Target, a WYL domain-containing protein from an Acidobacteriota bacterium: MVDAMELQSACDASLRFAIENKRLVCFLYNSKWRVAEPHDYGVKHGASRLLVYQVRGESSGIVRGWKLLDTAKIDQLAVLEATFRGTRGRPDQHHIHWDELFARVR
Starting binder, a 75-residue minibinder: MIERIVEEVIAELAPDADPEARRLARFMLRGALRAYLRKHPDATPAEAKRYAREVYYDNQDMIDDPEVQDLLPLN

Predicted structure:
């Protein structure tokens, strides 16, 4: 059995801080830099994951939008001074199932 | 080695970049090279430089975007 503490991201403190303070984050993911709103951080499908709303950067498909990321692949995370409004849309439309939820933006 | 590669890539690919774009390019290339070399400790300088060129092209839209330049604490 994998302990939830063992599945915490190397960026655990920064992600919790950014989510709690509604701060934008910038990070490298698959050789591409992203700017995003961190919304949910926890364990899903046996790995530490981060749900973000991406606002800048390159990715396959739509640049802006919801992305569920593997936190092990997040590198060079920086918590920016810029903030965002908080949760987006209706709670019932943005609920996803988490095995363990470490932090969720309000 | 990272700083030399960063300056070489910027001089090669963005010789006319304004100061804000150049500062963002340095930030992004440094971070990408740190991540790359951590994953590839045996990488040669030539391999690292090839990767840095790819990172520059993959992120050029952000490097040139004044809104992104204003969001990052580059000063």
């Amino acid at each position: 059995m994998v302990d939830a503490m063992e599945l915490q991201s190397a960026c655990d403190a920064s992600l919790r801080f950014a989510i709690e303070n509604k701060r934008l984050v910038c990070f490298l993911y698959n050789s591409k830099w992203r700017v995003a709103e961190p919304h949910d951080y926890g364990v899903k499908h046996g790995a530490s994951r981060l749900l973000v709303y991406q606002v800048r950067g390159e990715s396959s498909g739509i640049v802006r939008g919801w992305k569920l990321l593997d936190t092990a692949k997040i590198d060079q995370l920086a918590v920016l001074e810029a903030t965002f409004r908080g949760t987006r849309g209706r709670p019932d439309q943005h609920h996803i199932h988490w095995d363990e939820l470490f932090a969720r933006v309000r | 080695m990272i700083e030399r590669i960063v300056e070489e890539v910027i001089a090669e690919l963005a010789p006319d970049a304004d100061p804000e774009a150049r500062r963002l390019a340095r930030f992004m290339l440094r971070g990408a090279l740190r991540a790359y070399l951590r994953k590839h400790p045996d990488a040669t300088p030539a391999e690292a430089k090839r990767y840095a060129r790819e990172v520059y092209y993959d992120n050029q839209d952000m490097i040139d975007d004044p809104e992104v330049q204003d969001l990052l604490p580059l000063n």

WYL domains are best known from bacterial transcription regulators. Everything said here about structure and binding comes from computer prediction; nothing has been measured.

The site lies on target strands that carry Cys26, Leu28, Lys32, Trp33, Arg34, Val35 and Arg56, with nearby loops adding Leu24, Ser31, Gly57, Asp75, Gln76, Leu80 and Ala82. It offers an exposed aromatic ring (Trp33), a basic residue (Arg56), an acidic one (Asp75) and a greasy patch around Cys26 and Leu80.

In the modelled starting complex, the binder's helix 2 lays Phe27 and Met28 against target Trp33 and pairs Arg38 with target Asp75. Helix 3 brings Tyr51 to target Ser31, Asn59 to target Trp33, and Met62 to target Trp33, Arg56 and Gly57. Binder Asp65 and Glu67 form salt bridges with target Arg56, which Val68 also contacts, and Leu72 reaches target Cys26 and Leu80.

Each design below edits the template, meaning the best binder so far. A design that scores above the template replaces it; otherwise its edits are dropped.

## Design 1: R34L + D61E

Arg34, on helix 2, lightly touches target Gln76. Asp61, on helix 3, has no lasting contact with the target. R34L swaps a charged side chain for a greasy one, while D61E keeps the acid and lengthens it.

Predicted affinity is lower, and the starting binder stays the template. The model gives no reliable placement for this design, so its new contacts can't be read. One possible reason is that leucine suits the polar surroundings of target Gln76 less well than arginine.

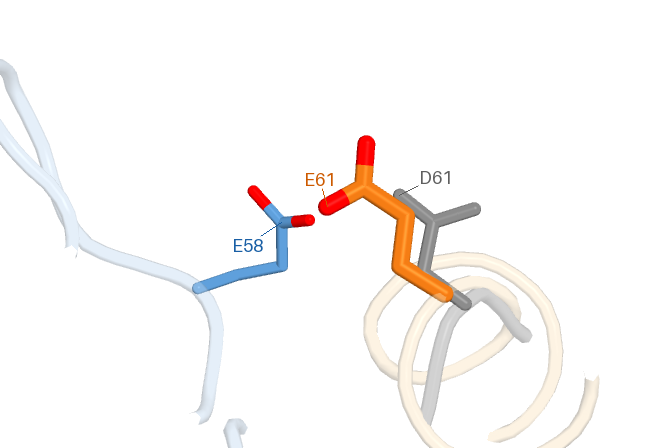
D61E near target Glu58, with the old side chain gray, the new one orange and the target blue; the variant is laid onto the earlier design's pose. The close-ups each come from a single predicted structure, whose polar contacts are dashed; a bond that most other predictions lack is treated as absent in the text.

## Design 2: K39R + Y57R

Lys39 sits on helix 2 and Tyr57 on helix 3, and neither holds a steady contact with the target. K39R keeps the positive charge in a different side chain; Y57R replaces an aromatic ring with a positive charge.

This design scores far above the template and replaces it, so both edits carry forward. Arg39 now lightly touches target Asp75, while Arg57 still has no steady contact. Opposite charges at Arg39 and Asp75 probably help, but so faint a contact doesn't account for so large a gain.

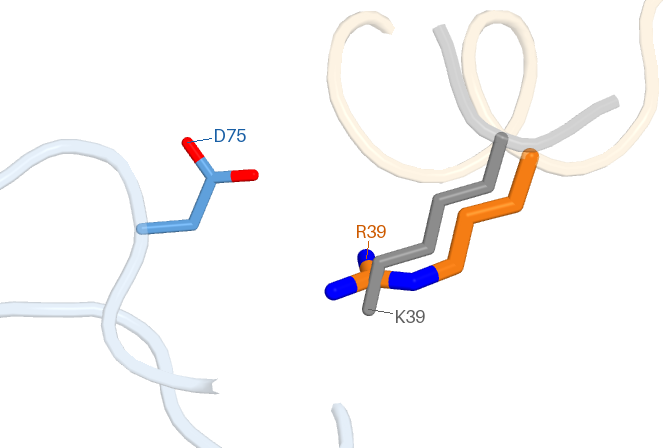
K39R near target Asp75.

## Design 3: G31L + A35M + R38H

All three positions are on helix 2. Gly31 lightly touches target Leu28, Trp33 and Gln76, Ala35 packs against target Asp75, and Arg38 forms a salt bridge with that same aspartate. The edits put larger side chains at 31 and 35 and replace arginine with histidine at 38.

Predicted affinity is far lower, and the template stands. The binding pose is no longer predicted with confidence. The likeliest problem is bulk, since leucine and methionine need room where glycine and alanine sat close to the target, but the three edits can't be separated.

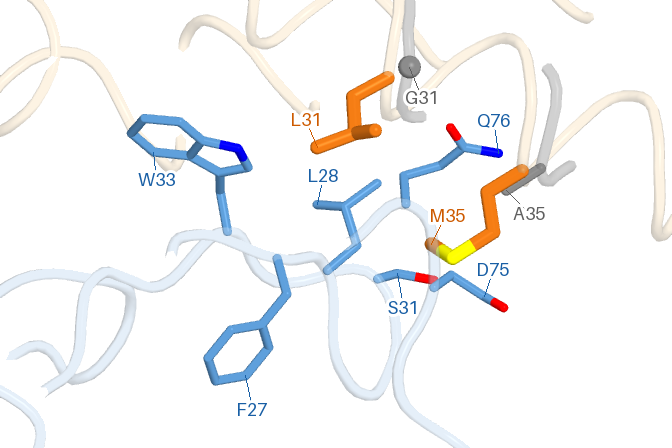
G31L and A35M, with target Phe27, Leu28, Ser31, Trp33, Asp75 and Gln76.

## Design 4: F27Q + A32L + E67Q

Phe27, on helix 2, packs against target Trp33. Ala32, on the same helix, grazes target Leu28 and Trp33. Glu67, on helix 4, forms a salt bridge with target Arg56. Here the aromatic ring becomes a polar amide, the alanine grows to leucine, and the acid loses its charge.

The design scores far below the template, which is kept. No trustworthy set of new contacts emerges. A plausible reason is that glutamine can't replace an aromatic ring against tryptophan, though losing the charge at 67 may matter as much.

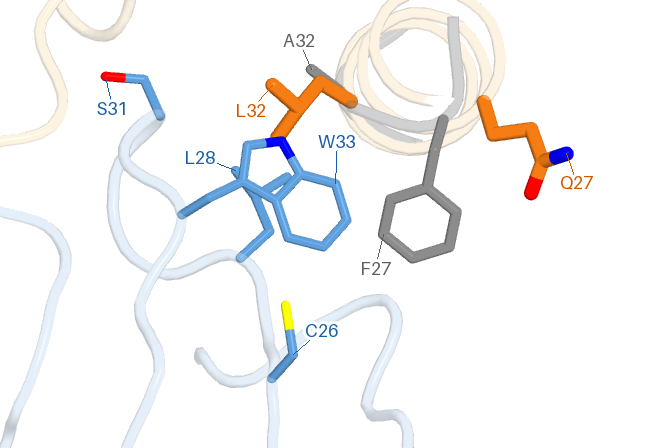
F27Q and A32L, with target Cys26, Leu28, Ser31 and Trp33; the variant is laid onto the earlier design's pose.

## Design 5: Y51A + M62W

Both positions are on helix 3. Tyr51 packs against target Ser31, and Met62 covers target Trp33, Arg56 and Gly57. Y51A removes nearly the whole side chain, whereas M62W installs a much larger one.

Predicted affinity drops a long way, and neither edit is kept. The predicted placement is too uncertain to show what Ala51 or Trp62 would touch. Lost contact at 51, excess size at 62, or both could be responsible.

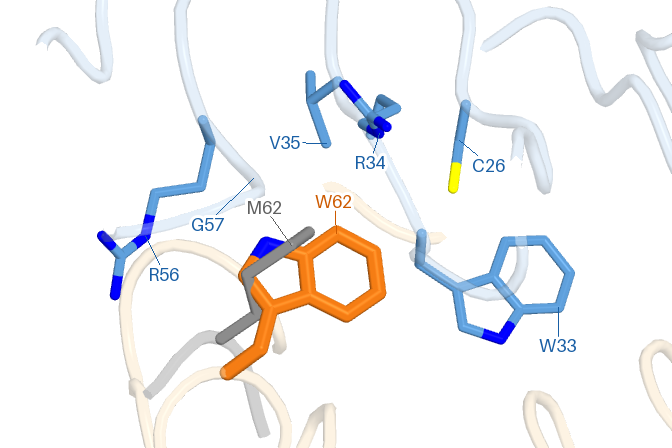
M62W, with target Cys26, Trp33, Arg34, Val35, Arg56 and Gly57.

## Design 6: M28L + M62A

Met28, on helix 2, packs against target Trp33 and also hydrogen-bonds to it through its own backbone. Met62, on helix 3, still packs against target Trp33, Arg56 and Gly57. M28L exchanges one greasy side chain for another of different shape; M62A cuts the side chain short.

This one also scores far below the template, which remains in place. Its interface can't be modelled reliably. Alanine is probably too small to cover what methionine covered at 62, but the share due to M28L is unknown.

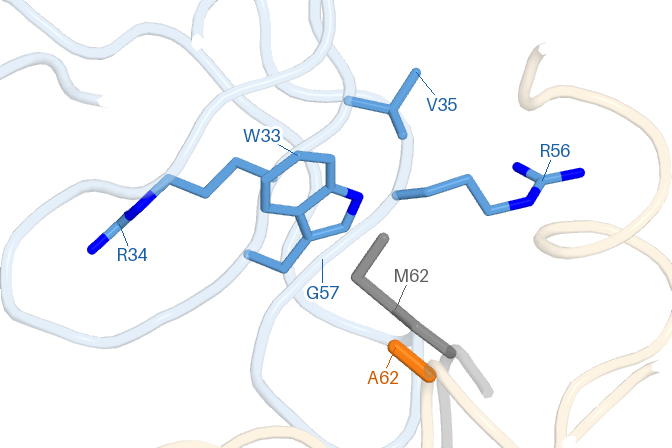
M62A, with target Trp33, Arg34, Val35, Arg56 and Gly57.

## Design 7: F27V + N59Y

Phe27 packs against target Trp33. Asn59, on helix 3, also packs there, and its side chain hydrogen-bonds to the backbone of target Ser31 and Trp33. F27V keeps a greasy side chain but loses the ring; N59Y replaces a compact amide with a large aromatic.

Predicted affinity is far lower, so the template is unchanged. The model doesn't settle on a dependable pose. Tyrosine lacks the amide of asparagine and is much bigger, which probably disturbs this spot, while valine offers less surface to the target's tryptophan.

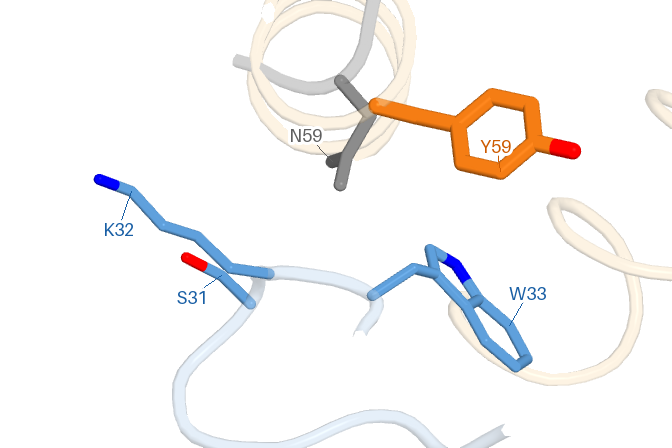
N59Y, with target Ser31, Lys32 and Trp33; the variant is laid onto the earlier design's pose.

## Design 8: D58A + Q69W + D70R

Asp58, on helix 3, lightly touches target Ser31 and Ser59. Gln69 and Asp70, on helix 4, have no steady contact with the target. The edits remove an acid at 58, add a large aromatic at 69 and turn an acid into a base at 70.

Predicted affinity is plainly higher, and all three edits join the template. Ala58 grazes target Lys32 and Glu58, Trp69 and Arg70 remain without steady contacts, and Tyr51 gains a hydrogen bond to target Ser31. Taking a negative charge away from the neighborhood of target Glu58 may help, but no single edit can be credited.

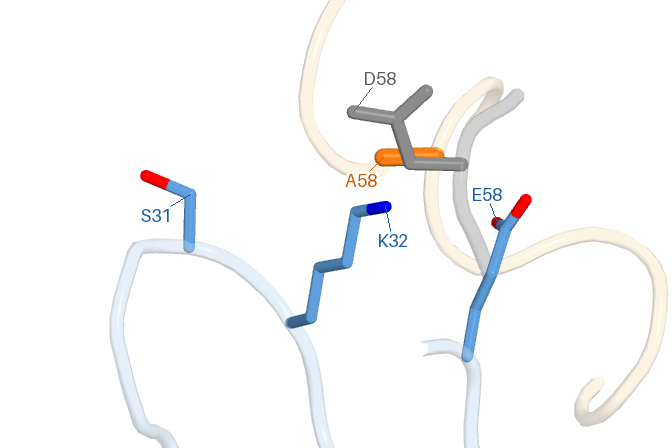
D58A, with target Ser31, Lys32 and Glu58.

## Design 9: L24A + D64N

Leu24, on helix 2, and Asp64, on helix 3, both lack steady contacts with the target. L24A trims a greasy side chain, and D64N removes a negative charge while keeping a similar size.

The design scores far above the template and takes its place with both edits. Neither new residue contacts the target steadily. Elsewhere, Phe27 now also packs against target Cys26, and Glu67 packs against target Arg56. These shifts are indirect, and the contacts don't explain how the edits cause them or why the gain is so large.

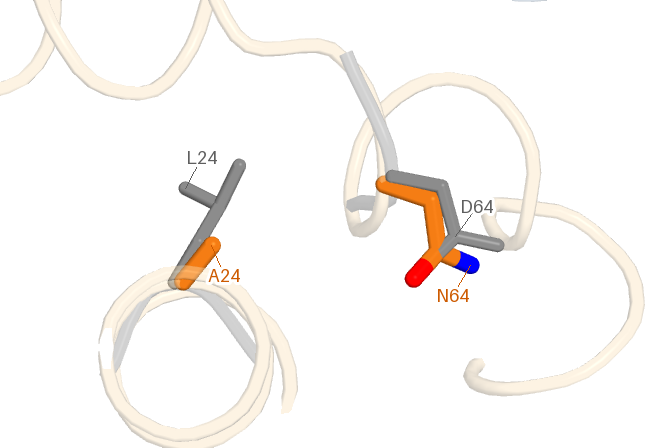
L24A and D64N, with no target residue close enough to be drawn.

## Design 10: F27P + Y51F

Phe27 packs against target Cys26 and Trp33. Tyr51 packs against target Ser31 and hydrogen-bonds to it. F27P puts proline within helix 2, while Y51F keeps the ring and removes only the hydroxyl.

Predicted affinity is far lower, and the template holds. No firm pose is available for comparison. Proline fits poorly inside a helix and brings no aromatic ring, so it is a likely cause, though the missing hydroxyl at 51 could add to the loss.

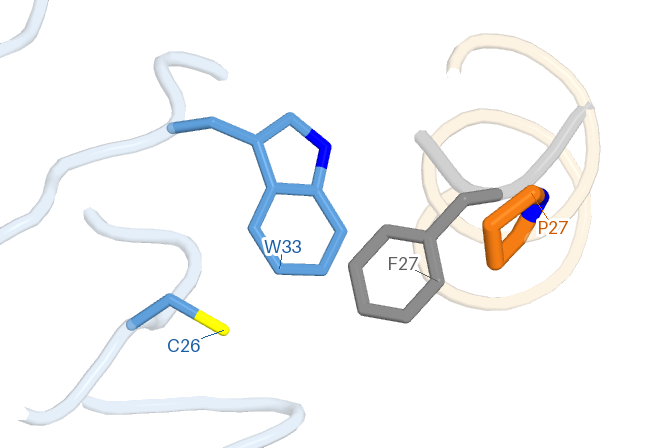
F27P, with target Cys26 and Trp33; the variant is laid onto the earlier design's pose.

## Design 11: R34K + R38K

On helix 2, Arg34 lightly touches target Gln76 and Arg38 forms a salt bridge with target Asp75. Both edits exchange one positively charged side chain for another.

The score is level with the template's, so the template is left as it is. Lys34 still brushes target Gln76, and Lys38 still pairs with target Asp75. The preserved charge is the likely reason that so little changes.

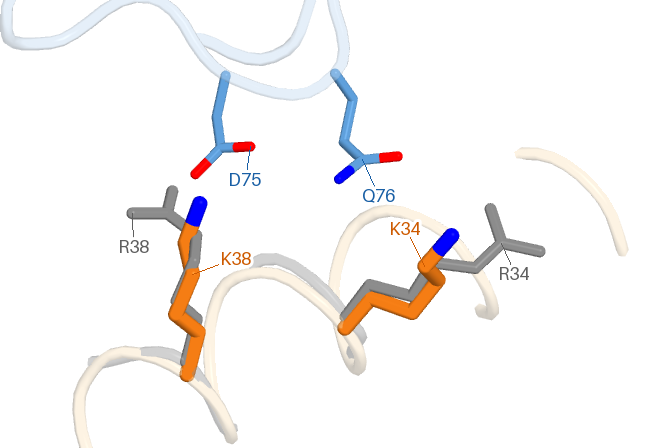
R34K and R38K, with target Asp75 and Gln76.

## Design 12: D65Y + P73I

Asp65, in the loop before helix 4, forms a salt bridge with target Arg56. Pro73, in the loop near the end of the chain, lightly touches target Leu80. D65Y trades the acid for a large neutral aromatic, and P73I trades a rigid residue for a flexible greasy one.

This design scores far below the template, and both edits are dropped. The model can't place it with confidence. Tyrosine has no negative charge to offer target Arg56, which probably hurts, but P73I isn't tested separately.

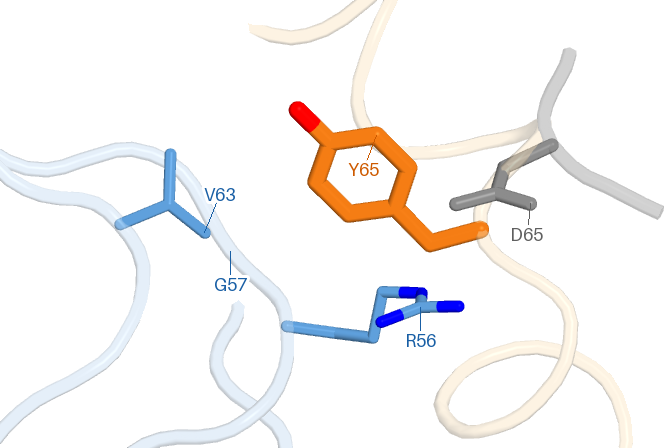
D65Y, with target Arg56, Gly57 and Val63; the variant is laid onto the earlier design's pose.

## Design 13: R38A + A58G

Arg38 holds its salt bridge with target Asp75, and Ala58, on helix 3, grazes target Ser31. R38A removes the charge and most of the side chain; G58 would have no side chain at all.

Predicted affinity is about the same, and the template is retained. Ala38 has no steady contact, and Gly58 lightly touches target Lys32 and Glu58. Meanwhile, the side chain of Arg39 gains a hydrogen bond to the backbone of target Ala72, which may offset the lost salt bridge.

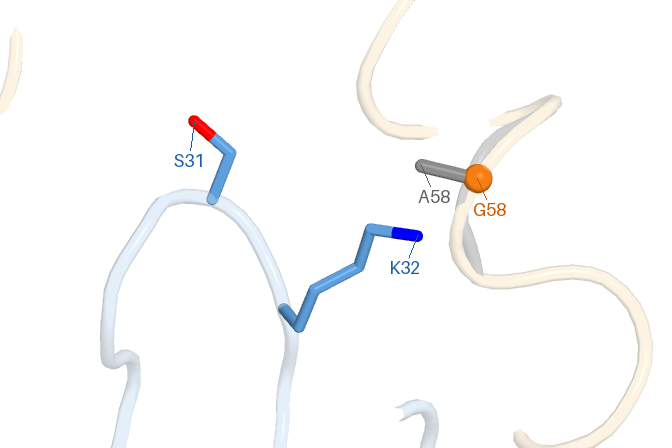
A58G, with target Ser31 and Lys32.

## Design 14: L71A + L72I

Leu71, on helix 4, lightly touches target Leu24, Val35, Leu80 and Ala82. Leu72, just after it, packs against target Cys26 and Leu80. L71A shortens the first side chain, and L72I changes the shape of the second at the same size.

Predicted affinity falls far below the template's, and the edits are not adopted. The new contacts can't be determined. Less greasy surface at 71 is a reasonable explanation, but the altered shape at 72 can't be excluded.

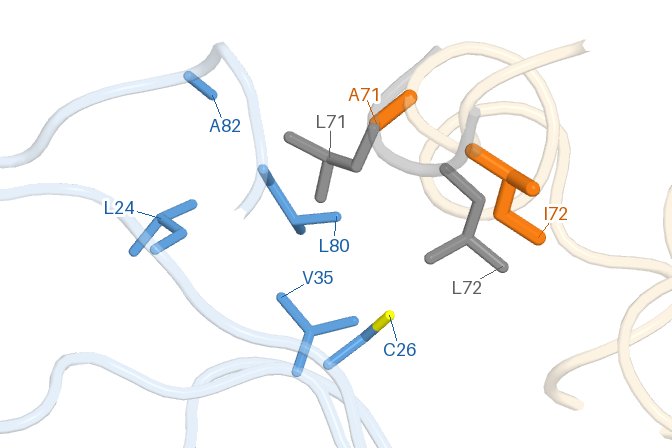
L71A and L72I, with target Leu24, Cys26, Val35, Leu80 and Ala82; the variant is laid onto the earlier design's pose.

## Design 15: D61Q + L71G

Asp61 has no steady contact with the target, while Leu71 grazes the greasy group of target Leu24, Val35, Leu80 and Ala82. D61Q removes a charge, and L71G removes a whole side chain.

The design scores far below the template, which stays. Again the predicted pose is unreliable. Glycine offers target Leu80 and its neighbors no greasy side chain and also tends to loosen helices, so it is the likelier cause, though not a proven one.

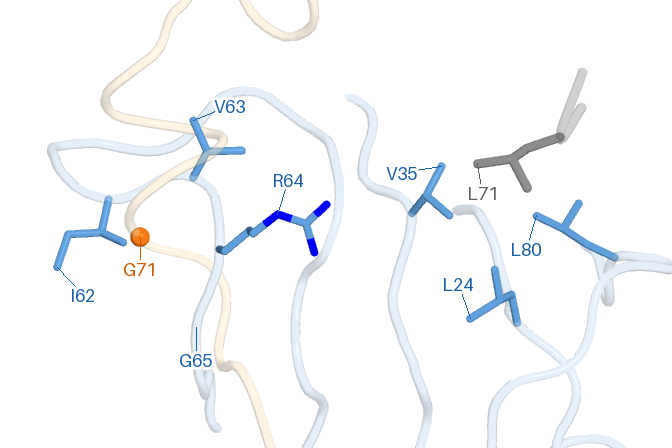
L71G, with target Leu24, Val35, Ile62, Val63, Arg64, Gly65 and Leu80; the variant is laid onto the earlier design's pose.

## Design 16: A24F + E67D

Ala24, on helix 2, has no steady contact with the target. Glu67, on helix 4, packs against target Arg56. A24F adds a large aromatic ring, and E67D keeps the negative charge on a shorter side chain.

Predicted affinity is far lower, and the template survives. No confident interface can be described. Aspartate may be too short to serve target Arg56 as glutamate does, but the bulk added at 24 is an equally open explanation.

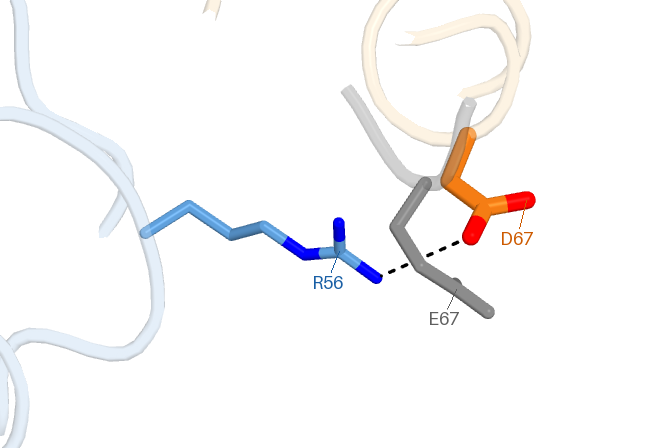
E67D near target Arg56.

## The best design and what the target wants

The best-scoring binder is design 9, which combines K39R, Y57R, D58A, Q69W, D70R, L24A and D64N. Its predicted affinity is far higher than the starting binder's.

Final binder: MIERIVEEVIAELAPDADPEARRAARFMLRGALRAYLRRHPDATPAEAKRYAREVYRANQDMINDPEVWRLLPLN

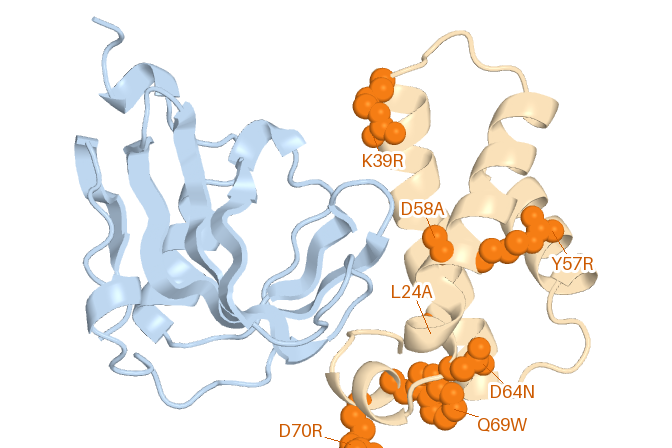
The whole final complex, with the target pale blue, the binder pale orange and the side chains that differ from the start shown as orange spheres.

The predictions favor a binder that covers target Trp33 closely. Position 27 appears to need an aromatic side chain: glutamine, valine and proline all came with large losses, though always alongside other edits. Methionine is the safe choice at 28 and 62, where the replacements tried also fell in pairs. At 59, a compact amide that can bond to the target's backbone looks best, and at 51 the full tyrosine.

Around target Arg56, the predictions favor acids at 65 and 67, with glutamate rather than aspartate at 67. Near target Cys26 and Leu80, they favor leucine at both 71 and 72. Facing target Asp75, positive charge fits well, but no single residue seems indispensable: lysine works at 34 and 38, and even alanine is tolerated at 38 when Arg39 is present.

What to avoid is added bulk at 31 and 35, proline within helix 2, and trimming the greasy side chains that meet the target. These warnings keep some doubt, because every design changed more than one residue. The gains came mostly from positions with little or no direct contact, so residues beside the interface are worth exploring while the core contacts stay fixed.